An arginine on one of the target's helices is the most distinctive residue of this site, a positive charge with histidine, glutamine and lysine nearby and a hydrophobic patch further along. The target is a GNAT family protein from Planococcus, possibly a single domain of it, and the starting design is a 92-residue minibinder.

Target sequence: MMELKGTKIYLRQIHQGDMPQIHQAHEDEELRYLTHTKESYTLKEMTKRYKQLRKDVTREDFSIYVTESNQLIGDLTLFAIDLESKKARFRLTLHDKNYQNKGYGTEVVTLVQDFVFKELKLNRLEVEVLSHNSQGIHLFAQTGFKQEGVLRQFVYLNHQYSDNILMAMIRVDYHQARRVPHEMMSI

Starting design: MTLEEQEAVLIRQIAANRVELRKLQAILAALEFMKKETMEAMKGSASEKAREKTELNFDYAIEDVDNAIKNTKMAIGLLQVELKEVREAMKQ

Predicted complex (target, then binder):
Amino acid sequence: MMELKGTKIYLRQIHQGDMPQIHQAHEDEELRYLTHTKESYTLKEMTKRYKQLRKDVTREDFSIYVTESNQLIGDLTLFAIDLESKKARFRLTLHDKNYQNKGYGTEVVTLVQDFVFKELKLNRLEVEVLSHNSQGIHLFAQTGFKQEGVLRQFVYLNHQYSDNILMAMIRVDYHQARRVPHEMMSI
Amino acid sequence: MTLEEQEAVLIRQIAANRVELRKLQAILAALEFMKKETMEAMKGSASEKAREKTELNFDYAIEDVDNAIKNTKMAIGLLQVELKEVREAMKQ
Repeated sequence: MMELKGTKIYLRQIHQGDMPQIHQAHEDEELRYLTHTKESYTLKEMTKRYKQLRKDVTREDFSIYVTESNQLIGDLTLFAIDLESKKARFRLTLHDKNYQNKGYGTEVVTLVQDFVFKELKLNRLEVEVLSHNSQGIHLFAQTGFKQEGVLRQFVYLNHQYSDNILMAMIRVDYHQARRVPHEMMSI
Repeated sequence: MTLEEQEAVLIRQIAANRVELRKLQAILAALEFMKKETMEAMKGSASEKAREKTELNFDYAIEDVDNAIKNTKMAIGLLQVELKEVREAMKQ
């Protein structure tokens, strides 16, 4: 079974035992606001849908666990995998705000980048983040994604519009981000 | 390695993964058949909780095989792209 191991967290292909917590997290009003999620599924509907999506070779769905405790803390999807154009898209959800600001998001993105650029040997990884999701924007910028565009006034929520910010990382960016300059290795 | 050697390795790897894929698909079919027969046999003779637990155990096993099939299909796809690129380079 595919597993991507970091230091603080590890990723594993989503399995049925994860569905109750994932379902509960995606019903959370704050998370739905940050992502503008409109769909609402019962647990049974979500589980059935996931069984079908598991057969789709253009996507990979992962659960996020804390290494020390094996606690489930989030989920992610790598989707629109295009082996000919060598690109994919990615989205990430941490299930509770208490998991933020602990480096978990940064390490998840790093593992996904390694999977995409080293294992799948793709050239391009894309994300979209709504402009009112400031933590998401900072996370992707911090991990080396570059802004490529803005879909202005993309969604209307809470009596105001938000933009959809398009960001990407290409293989050159990935390798540059992993290189350690010689002068930084002095001690 | 020469381009000809790279091509030969990729062809063998694709063939090996296709054999693995066929084995996994046979296992899946067997699991789905066993689940169908078992769940039918439990109608009217087992508690609802016992049937739900049994179904969940089958679904976990099927899930593992579905994931292995998906991983194998992805591996074949990656190898096919690499083979196409080696063959294009051989034309130069």

Structures and outcomes alike are computed rather than measured, so every statement about binding is a prediction drawn from a modelled interface.

The binder lays its second helix across the site, and every mutation below falls in that helix. One stretch faces the target's Q13, H15, Q16 and R54, while later turns pass the target's V57 and reach L83 and L120. Each trial is compared with the parent, the best design so far.

## Trial 1: E63R+E82K+E85S

The binder's E63 rests against the target's H15, Q16 and R54, forming a salt bridge with R54 and a hydrogen bond to the Q16 backbone. Binder E82 grazes target K121, and binder E85 pairs with target K86. The variant's engagement with the target likely fades sharply. It cannot be placed reliably, so its contacts are unknown. Three acids near positive target residues disappear together, which suggests an electrostatic cause without singling out a mutation.

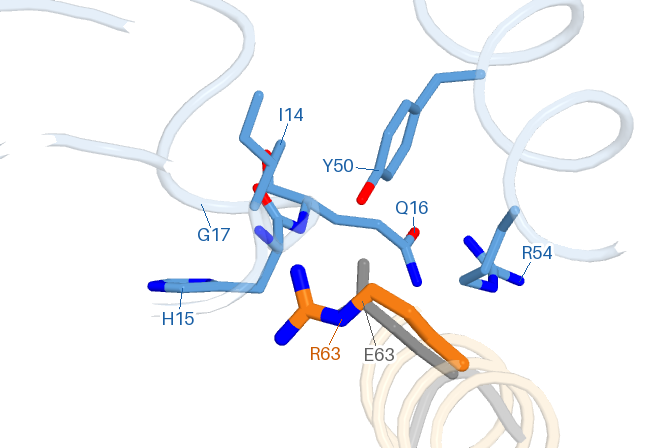
E63R, laid onto the parent's pose near the target's H15, Q16 and R54, with the old side chain gray, the new one orange and target residues blue. Each close-up shows one of several predicted models, with close polar atoms joined by dashes; a bond that most other predictions lack is treated as absent in the text.

## Trial 2: L56N

The binder's L56 only brushes the target's Q16. Once L56N is introduced, the binder is predicted to be neither tighter nor weaker, and the parent stays. The asparagine makes no lasting contact, and a distant salt bridge appears between binder K84 and target E84. The leucine probably contributes little.

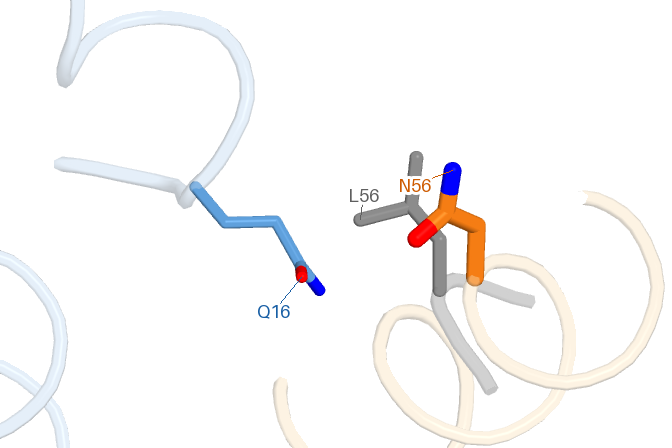
L56N beside the target's Q16.

## Trial 3: V81A+E82R+E85D

The binder's V81 lies against the target's L83, while E82 grazes target K121 and E85 pairs with target K86. For this variant, the modelled interface binds worse. The alanine hardly reaches L83, the arginine finds no steady partner, and the aspartate keeps the salt bridge. Reduced hydrophobic contact and a positive charge near K121 are both plausible causes.

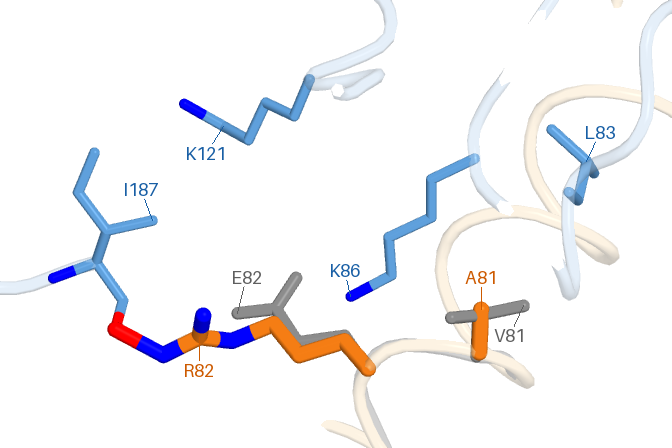
V81A and E82R near the target's L83, K86 and K121.

## Trial 4: D59H

The binder's D59 forms a salt bridge with the target's K51 and a backbone hydrogen bond with Q16. D59H is flagged as a predicted affinity loss. The histidine touches and hydrogen-bonds to Q16, but the K51 pairing is gone, as is the salt bridge from binder D66 to target R54. The Q16 contact apparently cannot replace these charge pairs.

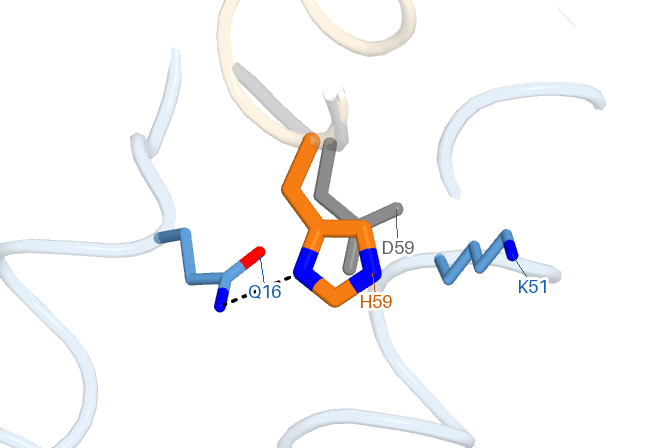
D59H with the target's Q16 and K51.

## Trial 5: E63R+D64G+K70A

Binder E63 holds the target's H15, Q16 and R54, and D64 lightly touches target M1. Binder K70 lies against target V57 and hydrogen-bonds to the backbone of D56 and R59. If we introduce these mutations, we expect much looser binding. No dependable pose emerges. Charge reversal beside R54, a helix-loosening glycine and the removal of the lysine's hydrogen bonds could each contribute.

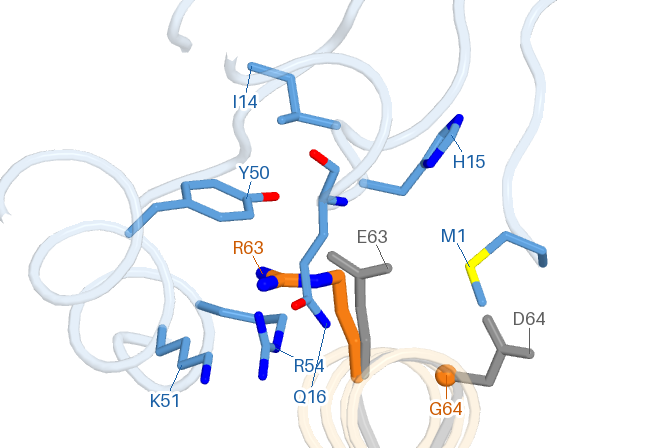
E63R and D64G, laid onto the parent's pose near the target's M1, H15, Q16 and R54.

## Trial 6: E63K

Here E63, the binder's partner for the target's R54 and Q16 backbone, changes alone. The E63K variant's engagement with the target likely fades drastically, and its position on the target becomes uncertain. A lysine can neither pair with arginine nor accept a hydrogen bond through its side chain, and it probably repels R54. One positive residue here is enough for a large predicted loss, which may also account for both E63R variants.

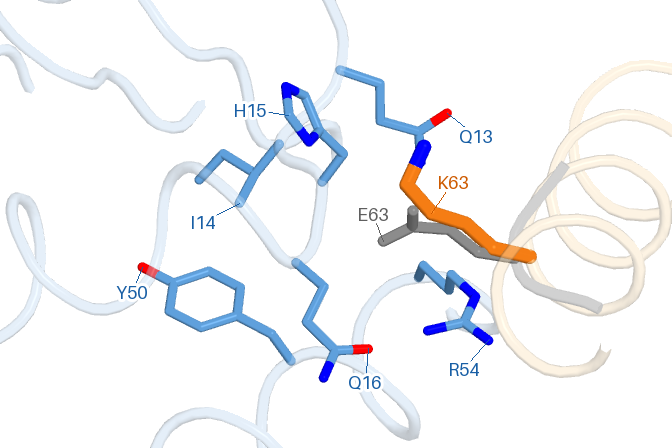
E63K near the target's H15, Q16 and R54.

## Trial 7: D59T+N67T+K70N

Binder D59 pairs with target K51, N67 sits against target M1, Q13 and R54, and K70 bonds to the target's backbone at D56 and R59. Once these mutations are introduced, the binder is predicted to become far weaker. The model settles on no clear arrangement. Threonine lacks the aspartate's charge and asparagine lacks the lysine's reach, so several polar links may fail at once.

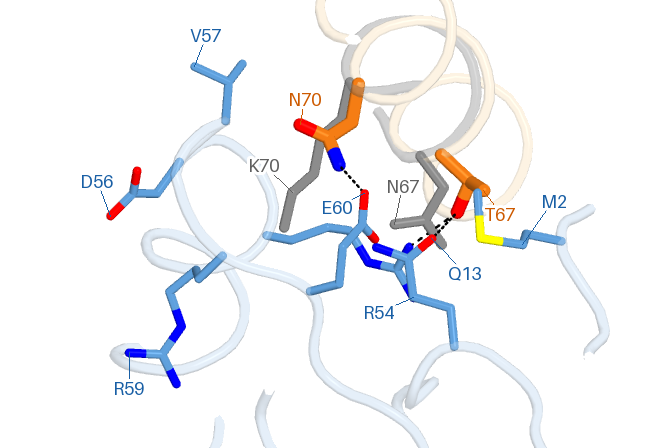
K70N and N67T near the target's Q13, R54, D56, V57 and R59.

## Trial 8: E63P+L78V+E85V

Binder E63 pairs with target R54, L78 rests on target L83 and L120, and E85 pairs with target K86. For this variant, the interface is computed to bind worse. P63 retains only a touch on R54, V78 keeps both leucines, and V85 has no steady partner. Binder K70 gains contact with R54 but loses its bond to the D56 backbone, and binder D59 loses its bond to Q16. New contacts from binder E82 and K84 to target K121 and E84 do not compensate. Removing two acids and putting proline in a helix are the likelier costs.

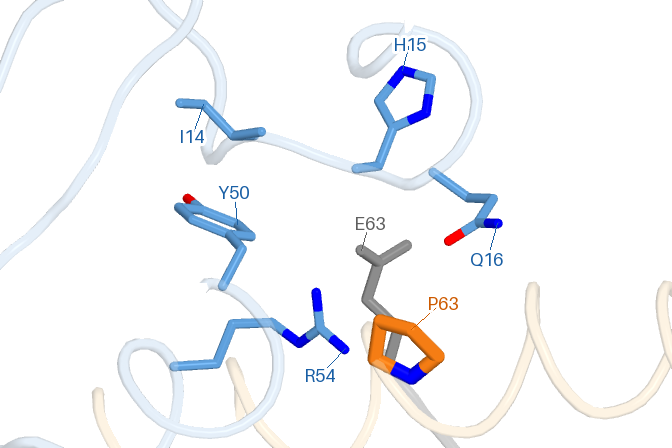
E63P near the target's H15, Q16 and R54.

## Trial 9: L56Y+N67D+L78K

Binder L56 brushes target Q16, N67 meets target M1, Q13 and R54, and L78 covers target L83 and L120. The combination is flagged as a predicted affinity loss. Y56 gains contact and a backbone hydrogen bond with Q16, while binder D59 and Y60 lose their links to it. D67 forms a salt bridge with R54, while binder D66 loses its own. K78 leaves the leucines and bonds to the backbone of target E119. The polar gains seem merely to replace existing contacts, leaving the hydrophobic loss unpaid.

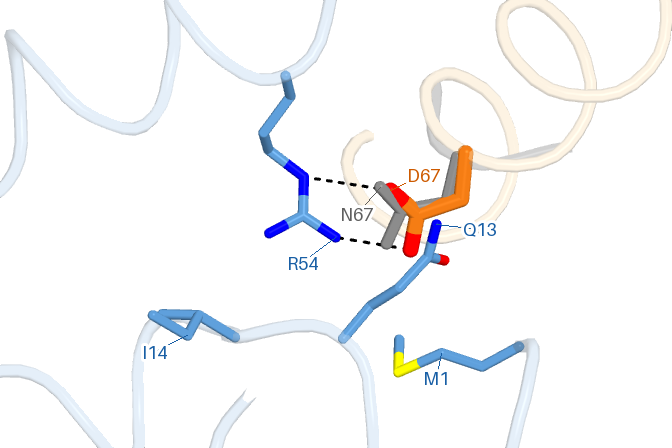
N67D with the target's M1, Q13, I14 and R54.

## Trial 10: K73N

The binder's K73 lies against the target's V57. If we introduce K73N, we expect looser binding. The asparagine scarcely reaches V57, and binder D59 loses its hydrogen bond to target Q16, although binder K70 and K84 gain contacts with target R54 and E84. The lysine probably serves through its long hydrocarbon stem, which a short amide cannot imitate.

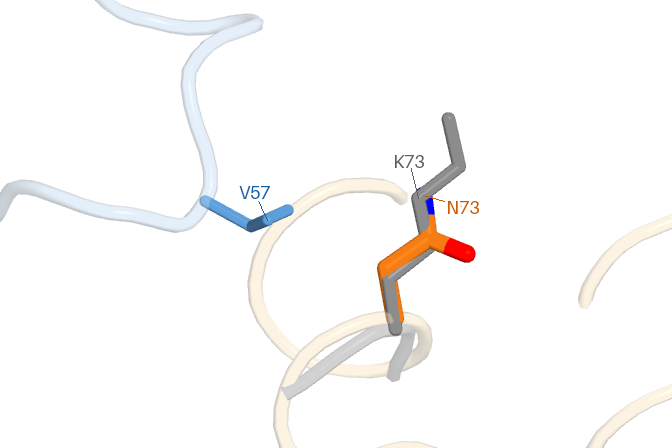
K73N beside the target's V57.

## Trial 11: N67T+N71Q+G77F

Binder N67 meets the target's M1, Q13 and R54, N71 hydrogen-bonds to Q13, and G77 just touches target L83. The variant's engagement with the target likely drops steeply, and no trustworthy pose is found. A longer amide could miss Q13, or the phenyl ring could crowd L83. N67T also appears in the large loss of trial 7, but is not isolated in either.

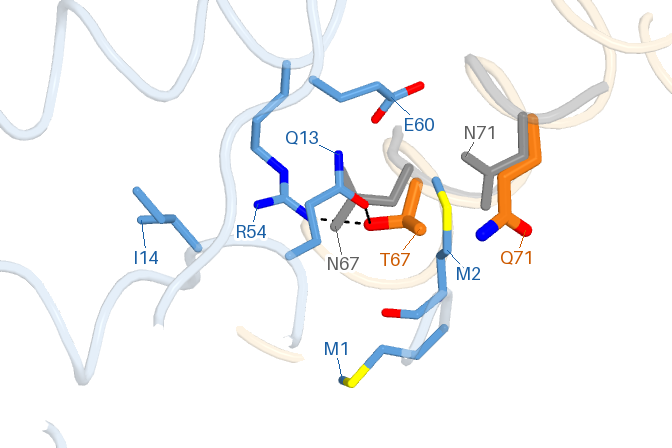
N67T and N71Q near the target's M1, Q13, I14 and R54.

## Trial 12: L78V

The binder's L78 rests on the target's L83 and L120. Once L78V is introduced, the binder is predicted to become tighter, and this variant is the new parent. The valine keeps both leucines and also meets target K121. Binder M74 now reaches target V57, and K70 adds contact with R54 and a hydrogen bond to the L53 backbone. A smaller hydrophobic residue may let the helix settle closer. The loss in trial 8 therefore probably comes from the accompanying mutations.

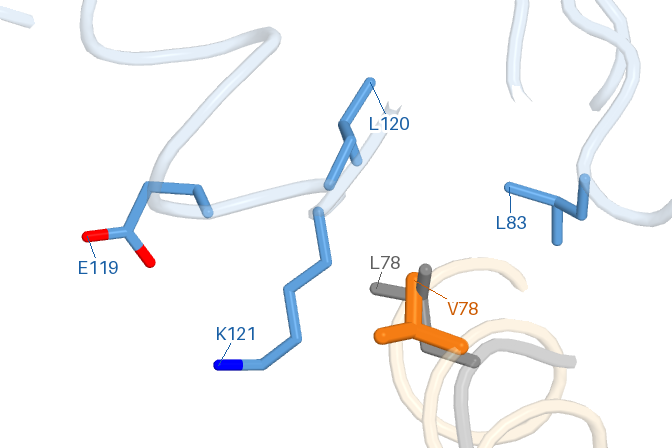
L78V among the target's L83, E119, L120 and K121.

## Trial 13: Y60E

In the parent, which now carries L78V, binder Y60 leans on the target's Q16. For the Y60E variant, the modelled interface binds about the same, so the parent is retained. The glutamate only skims Q16, suggesting that the ring's contact is dispensable.

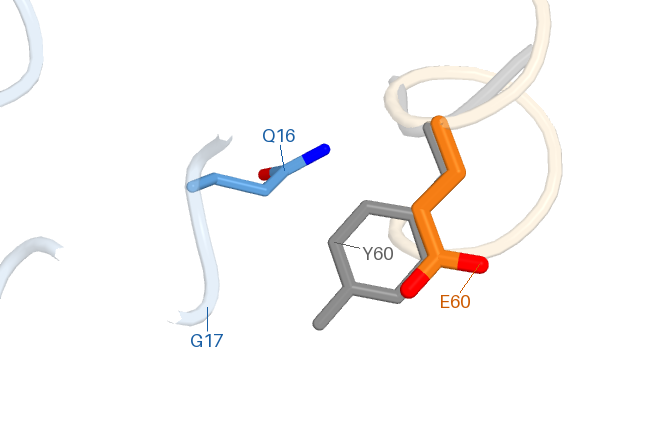
Y60E near the target's Q16 and G17.

## Trial 14: L56N

The mutation of trial 2 returns on the new parent, where binder L56 still just brushes target Q16. L56N is flagged as making little predicted difference to affinity and is not kept. The asparagine again has no stable partner, consistent with a position at the rim of the interface.

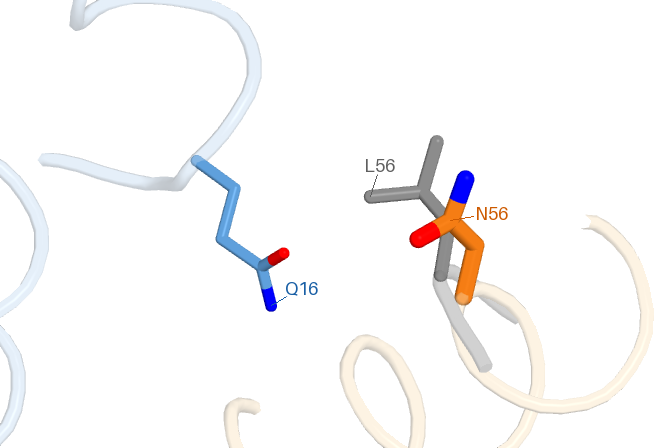
L56N with the target's Q16.

## Trial 15: E52D

The binder's E52 has no regular contact with the target. If we introduce E52D, we expect steady binding, and the parent stands. The aspartate is equally out of contact, so shortening this acid presumably changes little that the target can sense.

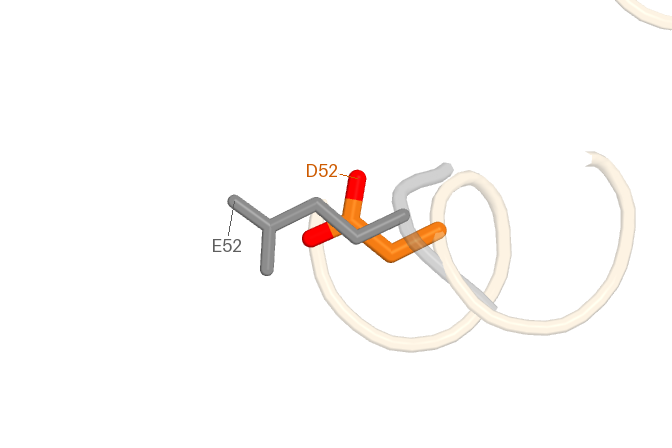
E52D, with no target residue close enough to be drawn.

## Trial 16: M74F

The binder's M74 nestles among the target's V57, I81, L83 and L120. The M74F variant's engagement with the target likely weakens greatly. The ring keeps I81, L83 and L120 but loses V57, and binder K70 loses its bond to the L53 backbone. Binder Y60 and E63 gain contacts with target H15. A rigid ring may fit less well than flexible methionine and shift the helix, though the contacts do not fully explain so large a loss.

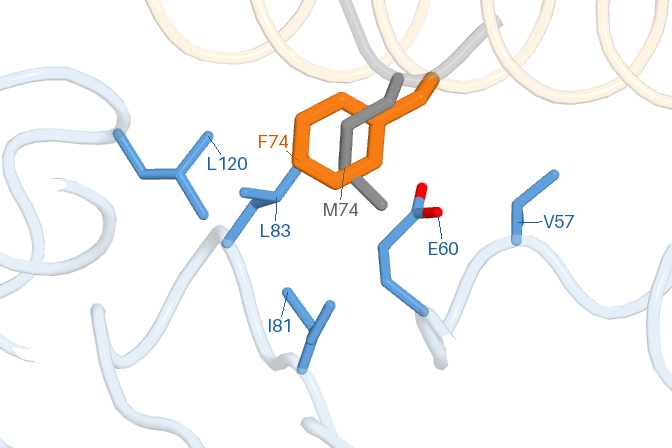
M74F among the target's V57, I81, L83 and L120.

## Trial 17: Y60E+N67Y+A75P

In the parent, binder Y60 leans on target Q16, N67 touches target Q13 and R54, and A75 has no steady partner. Once these mutations are introduced, the binder is predicted to become tighter, and all three are kept. Y67 spreads across the target's M1, Q13, I14 and R54 and hydrogen-bonds to the I14 backbone. Binder E60 only skims Q16, and P75 makes no lasting contact. Binder E63 gains target M1, while K70 loses its bond to L53 and M74 loses I81. Since Y60E alone makes little difference, the tyrosine's broad ring and hydroxyl are the likeliest source of the gain, but N67Y is never tested alone.

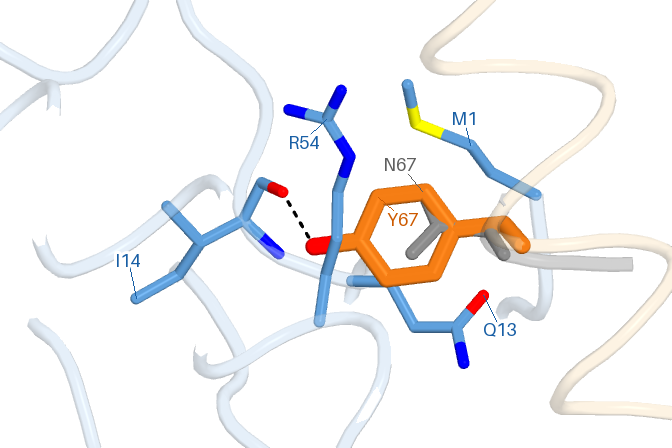
N67Y with the target's M1, Q13, I14 and R54.

## The final design and the target's preferences

The best design overall carries Y60E+N67Y+A75P+L78V. It is predicted to bind far better than the starting design, and its interface is modelled with confidence.

Final design: MTLEEQEAVLIRQIAANRVELRKLQAILAALEFMKKETMEAMKGSASEKAREKTELNFDEAIEDVDYAIKNTKMPIGVLQVELKEVREAMKQ

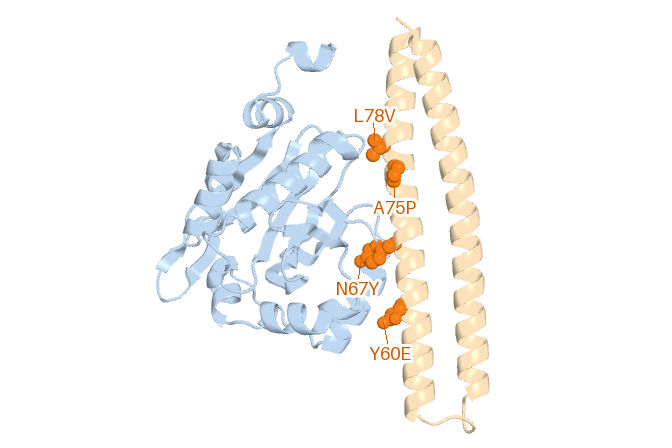
The whole final complex, with the target pale blue, the binder pale orange and the side chains that differ from the start as orange spheres.

Around the target's R54, the predictions favor acids at binder positions 63 and 66, with tyrosine at 67 supported as part of a combination. Aspartate is preferred to histidine at binder position 59. In the middle, they favor long side chains: lysine at 70 to reach the target's backbone and pair with its E60, and lysine at 73 to cover V57. Binder N71 supplies a hydrogen bond to target Q13, though neither 70 nor 71 is varied alone.

Over the target's L83 and L120, the predictions favor hydrophobic residues of modest size, with methionine at binder position 74 and valine at 78 and, less certainly, 81. Beyond them, binder E82, K84 and E85 complement the target's K121, E84 and K86. Binder positions 52, 56 and 60 tolerate the single mutations tried. The clearest things to avoid are a positive charge at 63, phenylalanine at 74 and a short polar residue at 73.